Fitting a nanobody to a STAS/SEC14 domain protein

The target, a STAS/SEC14 domain-containing protein from Gammaproteobacteria, presents a chemically mixed site. Apolar helical side chains lie near charged groups and a loop with exposed backbone. A binder must cover the greasy surface while compensating polar groups for the water they lose.

Target: MQHGLNDVELQGNLFICRPKGAFNLEGVTEYETKFAHMAATLKGQVWGILNIYHDYETGGPDVQQRIWSQFNWSANHGCDFIGFVICNPLHEFAAKQTIKGIDIKQMKTFHDEPSAFAWIEQALQEANA

Starting nanobody: QVQLVESGGGVVQTGDSLMLSCTVSGHTGSIIIAGWFRQTPRKQREFVAAITWSDGATIYGNSVKGRFTVSRDNAKNMVYLRMNSLKPEDTAVYFCAVLIYIPLSGSSSRTYIYWGQGTQVTVSS

In silico complex, binder last:
Amino acid sequence: MQHGLNDVELQGNLFICRPKGAFNLEGVTEYETKFAHMAATLKGQVWGILNIYHDYETGGPDVQQRIWSQFNWSANHGCDFIGFVICNPLHEFAAKQTIKGIDIKQMKTFHDEPSAFAWIEQALQEANA
Amino acid sequence: QVQLVESGGGVVQTGDSLMLSCTVSGHTGSIIIAGWFRQTPRKQREFVAAITWSDGATIYGNSVKGRFTVSRDNAKNMVYLRMNSLKPEDTAVYFCAVLIYIPLSGSSSRTYIYWGQGTQVTVSS
């Protein structure tokens, strides 16, 4: 049985991810499948991911390794921008450690959605101009 | 029941050092991050420092960077805060906090933040 839900939406070249709850490997696998189908439409484009963590409760070490692998794959396949909407300092630190060592062009954290959307939409517009 | 117990608070003078300890007991999950917050009567709780349990990476609030050091002892389930060059502005109740992942087989596993009851640090002029 999967744990965790991620409402993944692709708007143009921006993934908007709203994970909810704590994830197990089954929950991560379901999310990875959705993501892979959508990402296939973006070959040759610069794209981004915005993670909105209002209700996200993370996952264990095995889940965090799978998340690392997906961000690493993304960074090597056209994803230049990753944003996080997080208000909790401990969760923010956890998120930054999850992507440690990944060569992402720009990564930023925000305390509100409007600021995050403004940044990443502008960044993507400039990168694909 | 998860319990966090702080110790080591007290009254010291400007320029002194002090070490706080926090013992984490009663948990059945994995500590992911441990940290310290502080609060004065008229302000919201301020982030001080945090450390990842597995690899010891640290982060500090701007007001304490360079003066405070967070550390942990995985074997003893303890978190420490060494506070050097103390200032009157550091006077506060200091709280230990931990982020613990608890795997459950049912509907969801959960990540929880647990808080200690706090220990008073007072820095005299």

All structures and binding outcomes here come from computation, not experiment. Numbering runs sequentially along each chain. Each candidate carries mutations in the template, the best nanobody so far, which initially has no reliable pose.

Changing Y to E at position 101 and S to N at position 107, both in CDR3, is predicted to diminish binding. Neither version docks convincingly, so contacts offer no explanation.

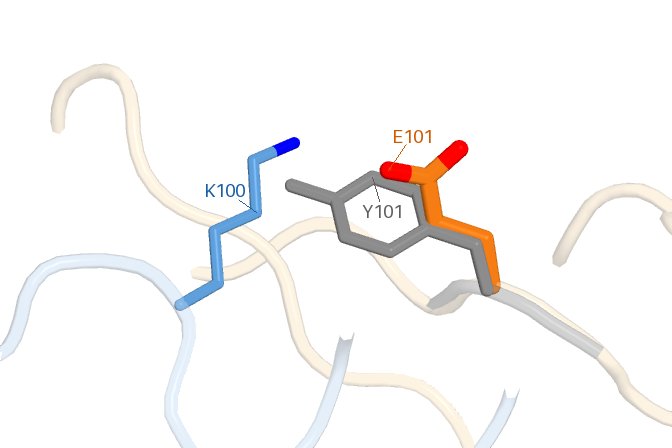
Y to E at position 101 near target K100, with the old binder overlaid on the new pose, old side chain gray, new orange and target residues blue. In every panel, a dashed line is a polar contact in that particular model; the text counts only contacts that most of the models share.

A to D at position 57 in CDR2, with S to A at position 108 and R to K at position 110 in CDR3, is predicted to boost binding. A defined pose emerges: D57 forms a salt bridge with target K100, K110 forms one with target E57, and A108 rests on target H3. Complementary charges plausibly help orient the nanobody. This becomes the template.

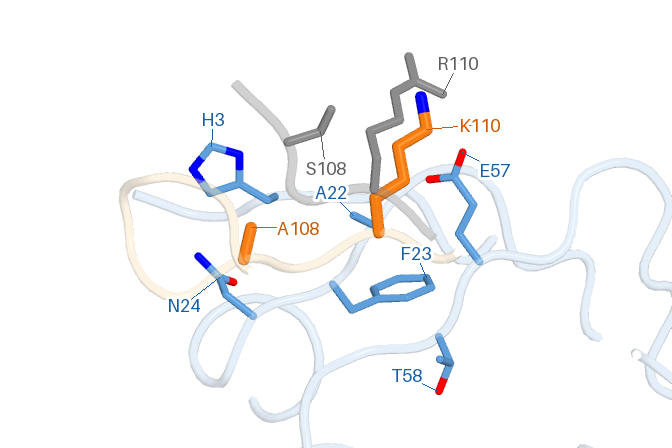
R to K at position 110 and S to A at position 108, near target H3, N24 and E57.

G to D at position 106 and A to T at position 108 leave predicted binding about unchanged. Unlike the glycine, D106 contacts and hydrogen-bonds to target H3, while T108 packs there as alanine did. An exposed hydrogen bond may merely replace one to water. The template stays.

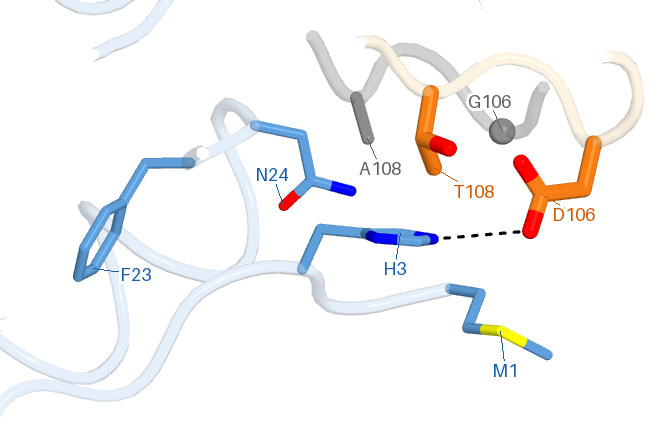
A to T at position 108 and G to D at position 106, near target H3 and N24.

In CDR2, T to I at position 52 and D to W at position 57 are predicted to diminish binding sharply. T52 lay against target F93 and Q97, and D57 paired with target K100; now the pose is uncertain. Lost charge pairing and added bulk are both plausible causes.

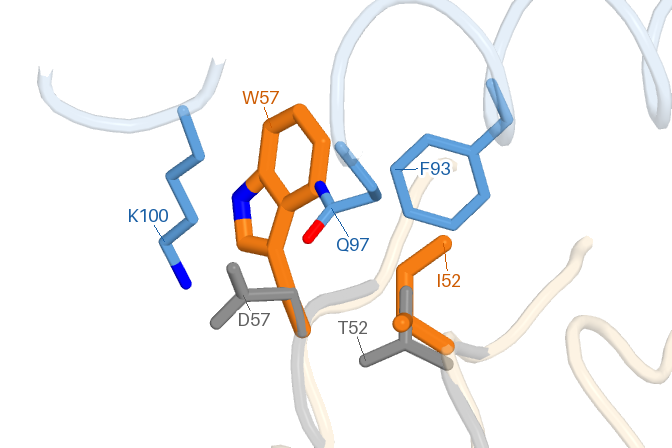
D to W at position 57 and T to I at position 52, overlaid on the earlier pose by target F93, Q97 and K100.

Next, D to E at position 55 and S to N at position 109 are predicted to diminish binding. D55 had a salt bridge to target K100, and S109 grazed the target's loops. The candidate has no dependable pose despite keeping its charge, and the cause is unclear.

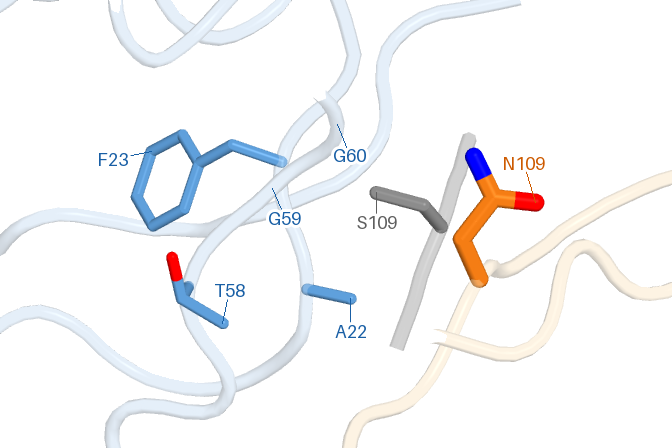
S to N at position 109, near target A22, F23 and T58 to G60.

Pairing T to N at position 52 with S to Y at position 109 is predicted to boost binding. N52 keeps the packing on target F93 and Q97 and adds a hydrogen bond to Q97. Y109 covers target G59 and G60, where the absence of side chains lets a ring approach the backbone. Both mutations enter the template.

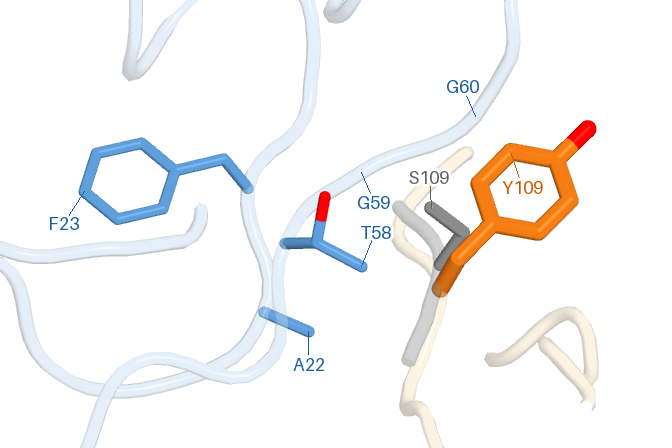
S to Y at position 109, near target F23, G59 and G60.

D to N at position 55 and L to V at position 104 are predicted to boost binding. Position 55 trades its salt bridge with target K100 for a hydrogen bond to target Q97, perhaps affordable because D57 can serve the lysine. Position 104 in CDR3 makes no lasting contact either way, while binder I33 gains packing on target L90. Both carry forward.

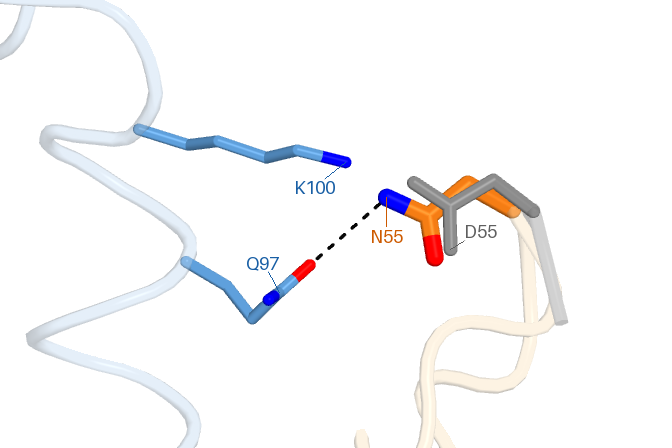
D to N at position 55, near target Q97 and K100.

The candidate with Y to S at position 101 and K to N at position 110 is predicted to diminish binding. Y101 hydrogen-bonded to the target's F23 backbone and covered T58 to G60, which serine hardly reaches. Position 110 only brushes target E57 here, before and after, but losing its positive charge may also matter.

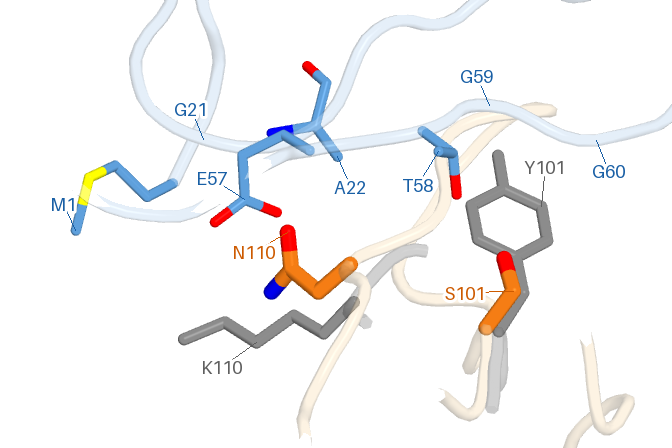
Y to S at position 101 and K to N at position 110, near target A22 and E57 to G60.

Introducing N to W at position 52 and G to T at position 106 is predicted to diminish binding. W52 reaches target A94, but both it and binder N55 lack the earlier hydrogen bonds to target Q97. Position 106 loses its backbone bond to target H3. Extra apolar contact apparently fails to repay these losses.

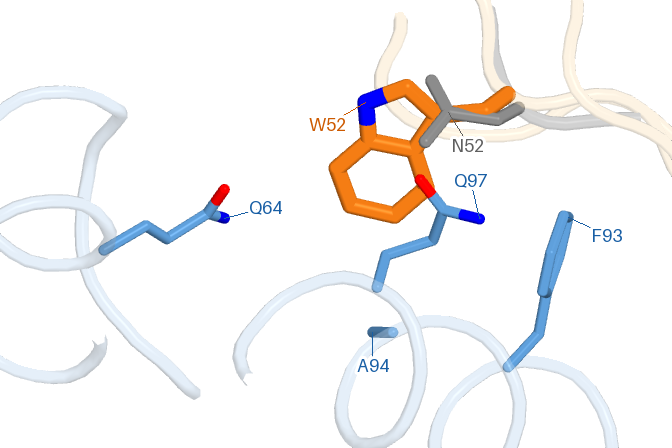
N to W at position 52, near target F93, A94 and Q97.

With Y to A at position 101 and A to S at position 108, predicted binding holds roughly steady. Alanine gives up the tyrosine's contacts, but S108 swaps packing on target H3 for a hydrogen bond to N24, and binder T111 bonds to the target's Y56 backbone. Gains may offset losses, so the ring is not indispensable. The template stays.

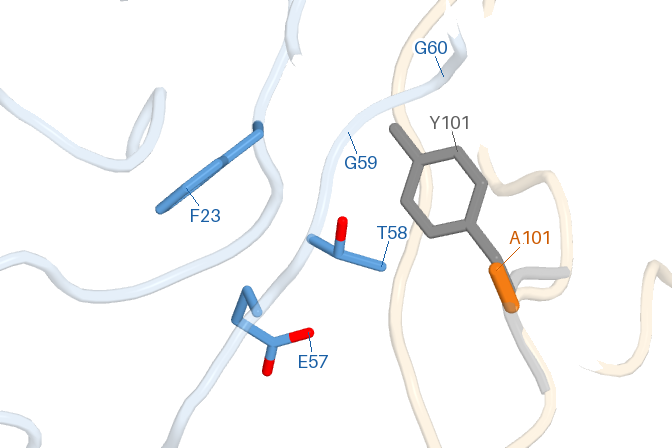
Y to A at position 101, near target F23 and E57 to G60.

S to G at position 30 in CDR1 and I to V at position 102 in CDR3 are predicted to boost binding. Neither position steadily touches the target. Binder Y101 moves from target G59 and G60 to P61, and A108 gains target A22 and F23, suggesting an indirect effect on loop shape. This is the new template.

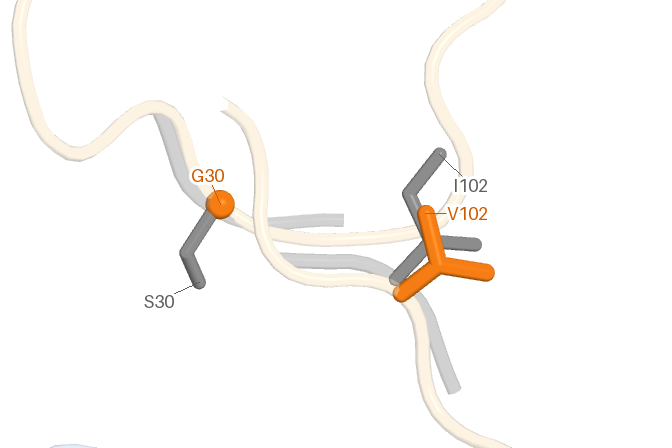
S to G at position 30 and I to V at position 102, with no target residue close enough to draw.

Combining I to G at position 51 with G to H at position 106 is predicted to diminish binding. Position 51 remains marginal to target F93, but neighboring A50 loses its packing there. The backbone bonds from binder 106 to target N24 and from Y109 to target F23 disappear. Exchanging glycines may disturb both loops.

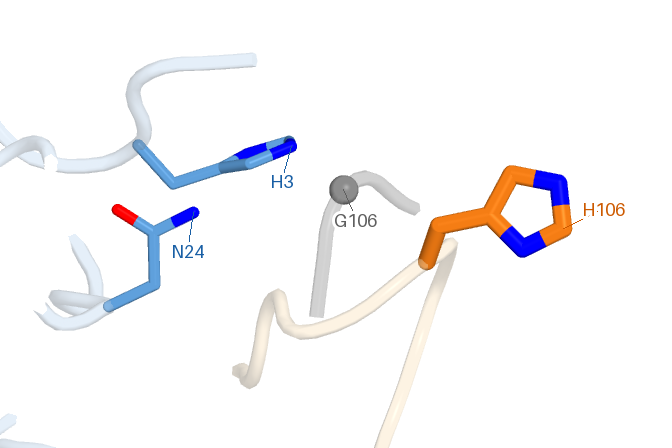
G to H at position 106, near target H3 and N24.

G to D at position 106, now with Y to R at position 109, is predicted to diminish binding. D106 loses the bond to target N24, while R109 gives up the backbone pairing with target F23 and the packing on G59 and G60. Since D106 was tolerated earlier, arginine is the likelier cause, though the template has changed.

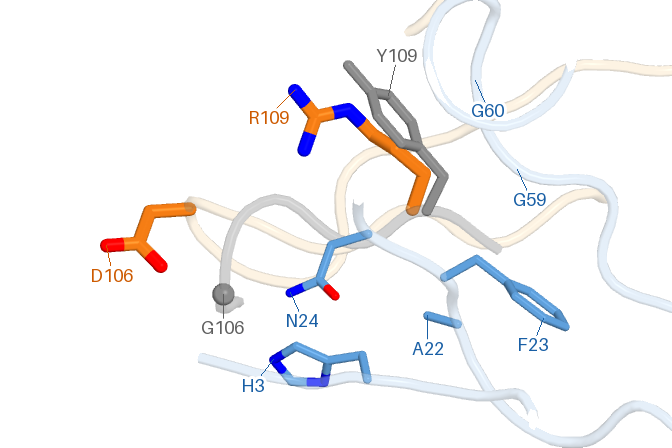
Y to R at position 109 and G to D at position 106, near target F23, N24, G59 and G60.

Together, Y to M at position 101, S to D at position 105 and S to R at position 107 are predicted to diminish binding. Methionine only skims target P61, where tyrosine packed, and position 107 stays peripheral. D105 gains a backbone bond to target H3, but Y109 loses its pairing with target F23, suggesting that CDR3 sits less well.

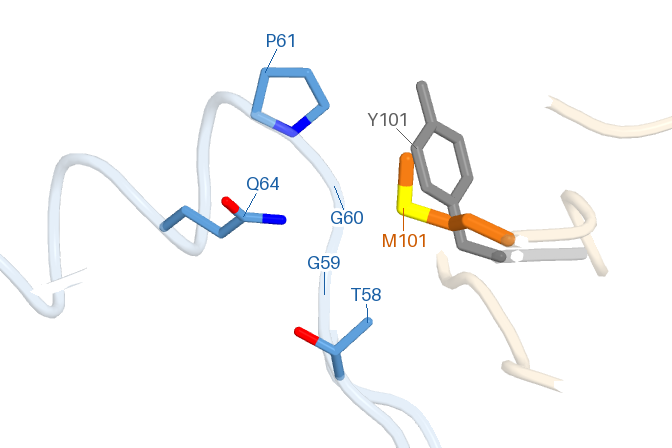
Y to M at position 101, near target T58 to P61 and Q64.

A to Y at position 50 and A to Q at position 97 are predicted to diminish binding greatly. A50 fitted against target F93; tyrosine also reaches P89 and L90, while binder position 97 loses its faint contact with target L90. The pose shifts, pulling binder I33 off target L90 and A94 and framework F37 off P89. The added bulk probably crowds a snug patch.

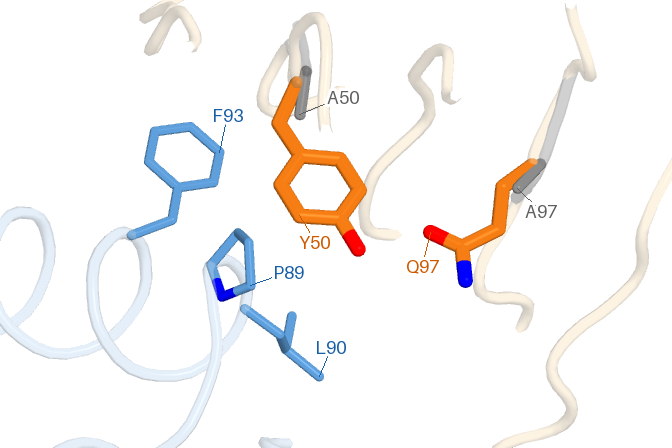
A to Y at position 50 and A to Q at position 97, near target P89, L90 and F93, with the old binder overlaid on the new pose.

A to S at position 108 and Y to Q at position 109 are predicted to boost binding. S108 touches the target more lightly than alanine did. Q109 keeps the backbone pairing with target F23, packs on G59 and V63, and hydrogen-bonds to the G60 backbone, while binder Y101 regains both target glycines. A slender amide appears to suit this exposed backbone. Both mutations are kept.

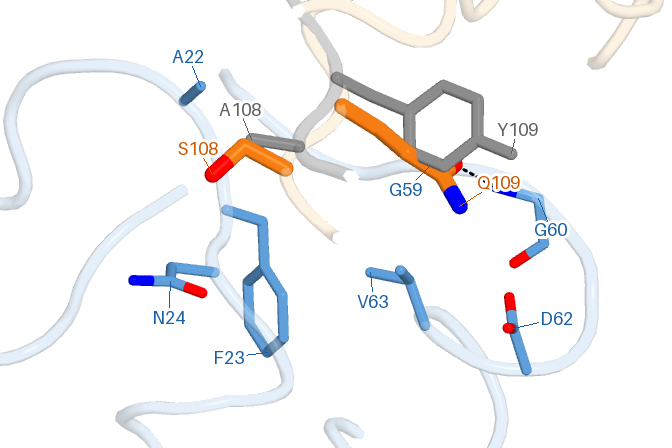
Y to Q at position 109 and A to S at position 108, near target F23, G59, G60 and V63.

This candidate is the best overall, with a confidently modelled interface and far better predicted binding than the start.

Final nanobody: QVQLVESGGGVVQTGDSLMLSCTVSGHTGGIIIAGWFRQTPRKQREFVAAINWSNGDTIYGNSVKGRFTVSRDNAKNMVYLRMNSLKPEDTAVYFCAVLIYVPVSGSSQKTYIYWGQGTQVTVSS

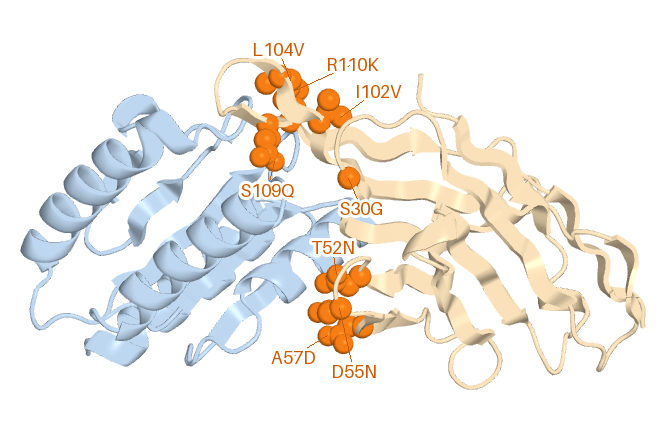
The final complex, target pale blue and binder pale orange, with side chains that differ from the start as orange spheres.

Against the target's helical patch of P89, L90, H91, F93 and A94, the predictions favor apolar binder residues: I33, F37, F47, I59, L99, I113 and a small A50. Target Q97 suits compact hydrogen-bonding partners, N52, N55 and D57, with D57 also balancing target K100.

Along the target's loops, they favor binder Y101 over G59 to P61, Q109 bonding to exposed backbone, K110 opposite E57, and small hydroxyl residues, S107 by N24 and E26 and T111 by Y56 to T58. They disfavor bulk at binder positions 50, 52 and 57, and changes that break position 109's backbone pairing with target F23. Because mutations always come in groups, these individual preferences remain inferences.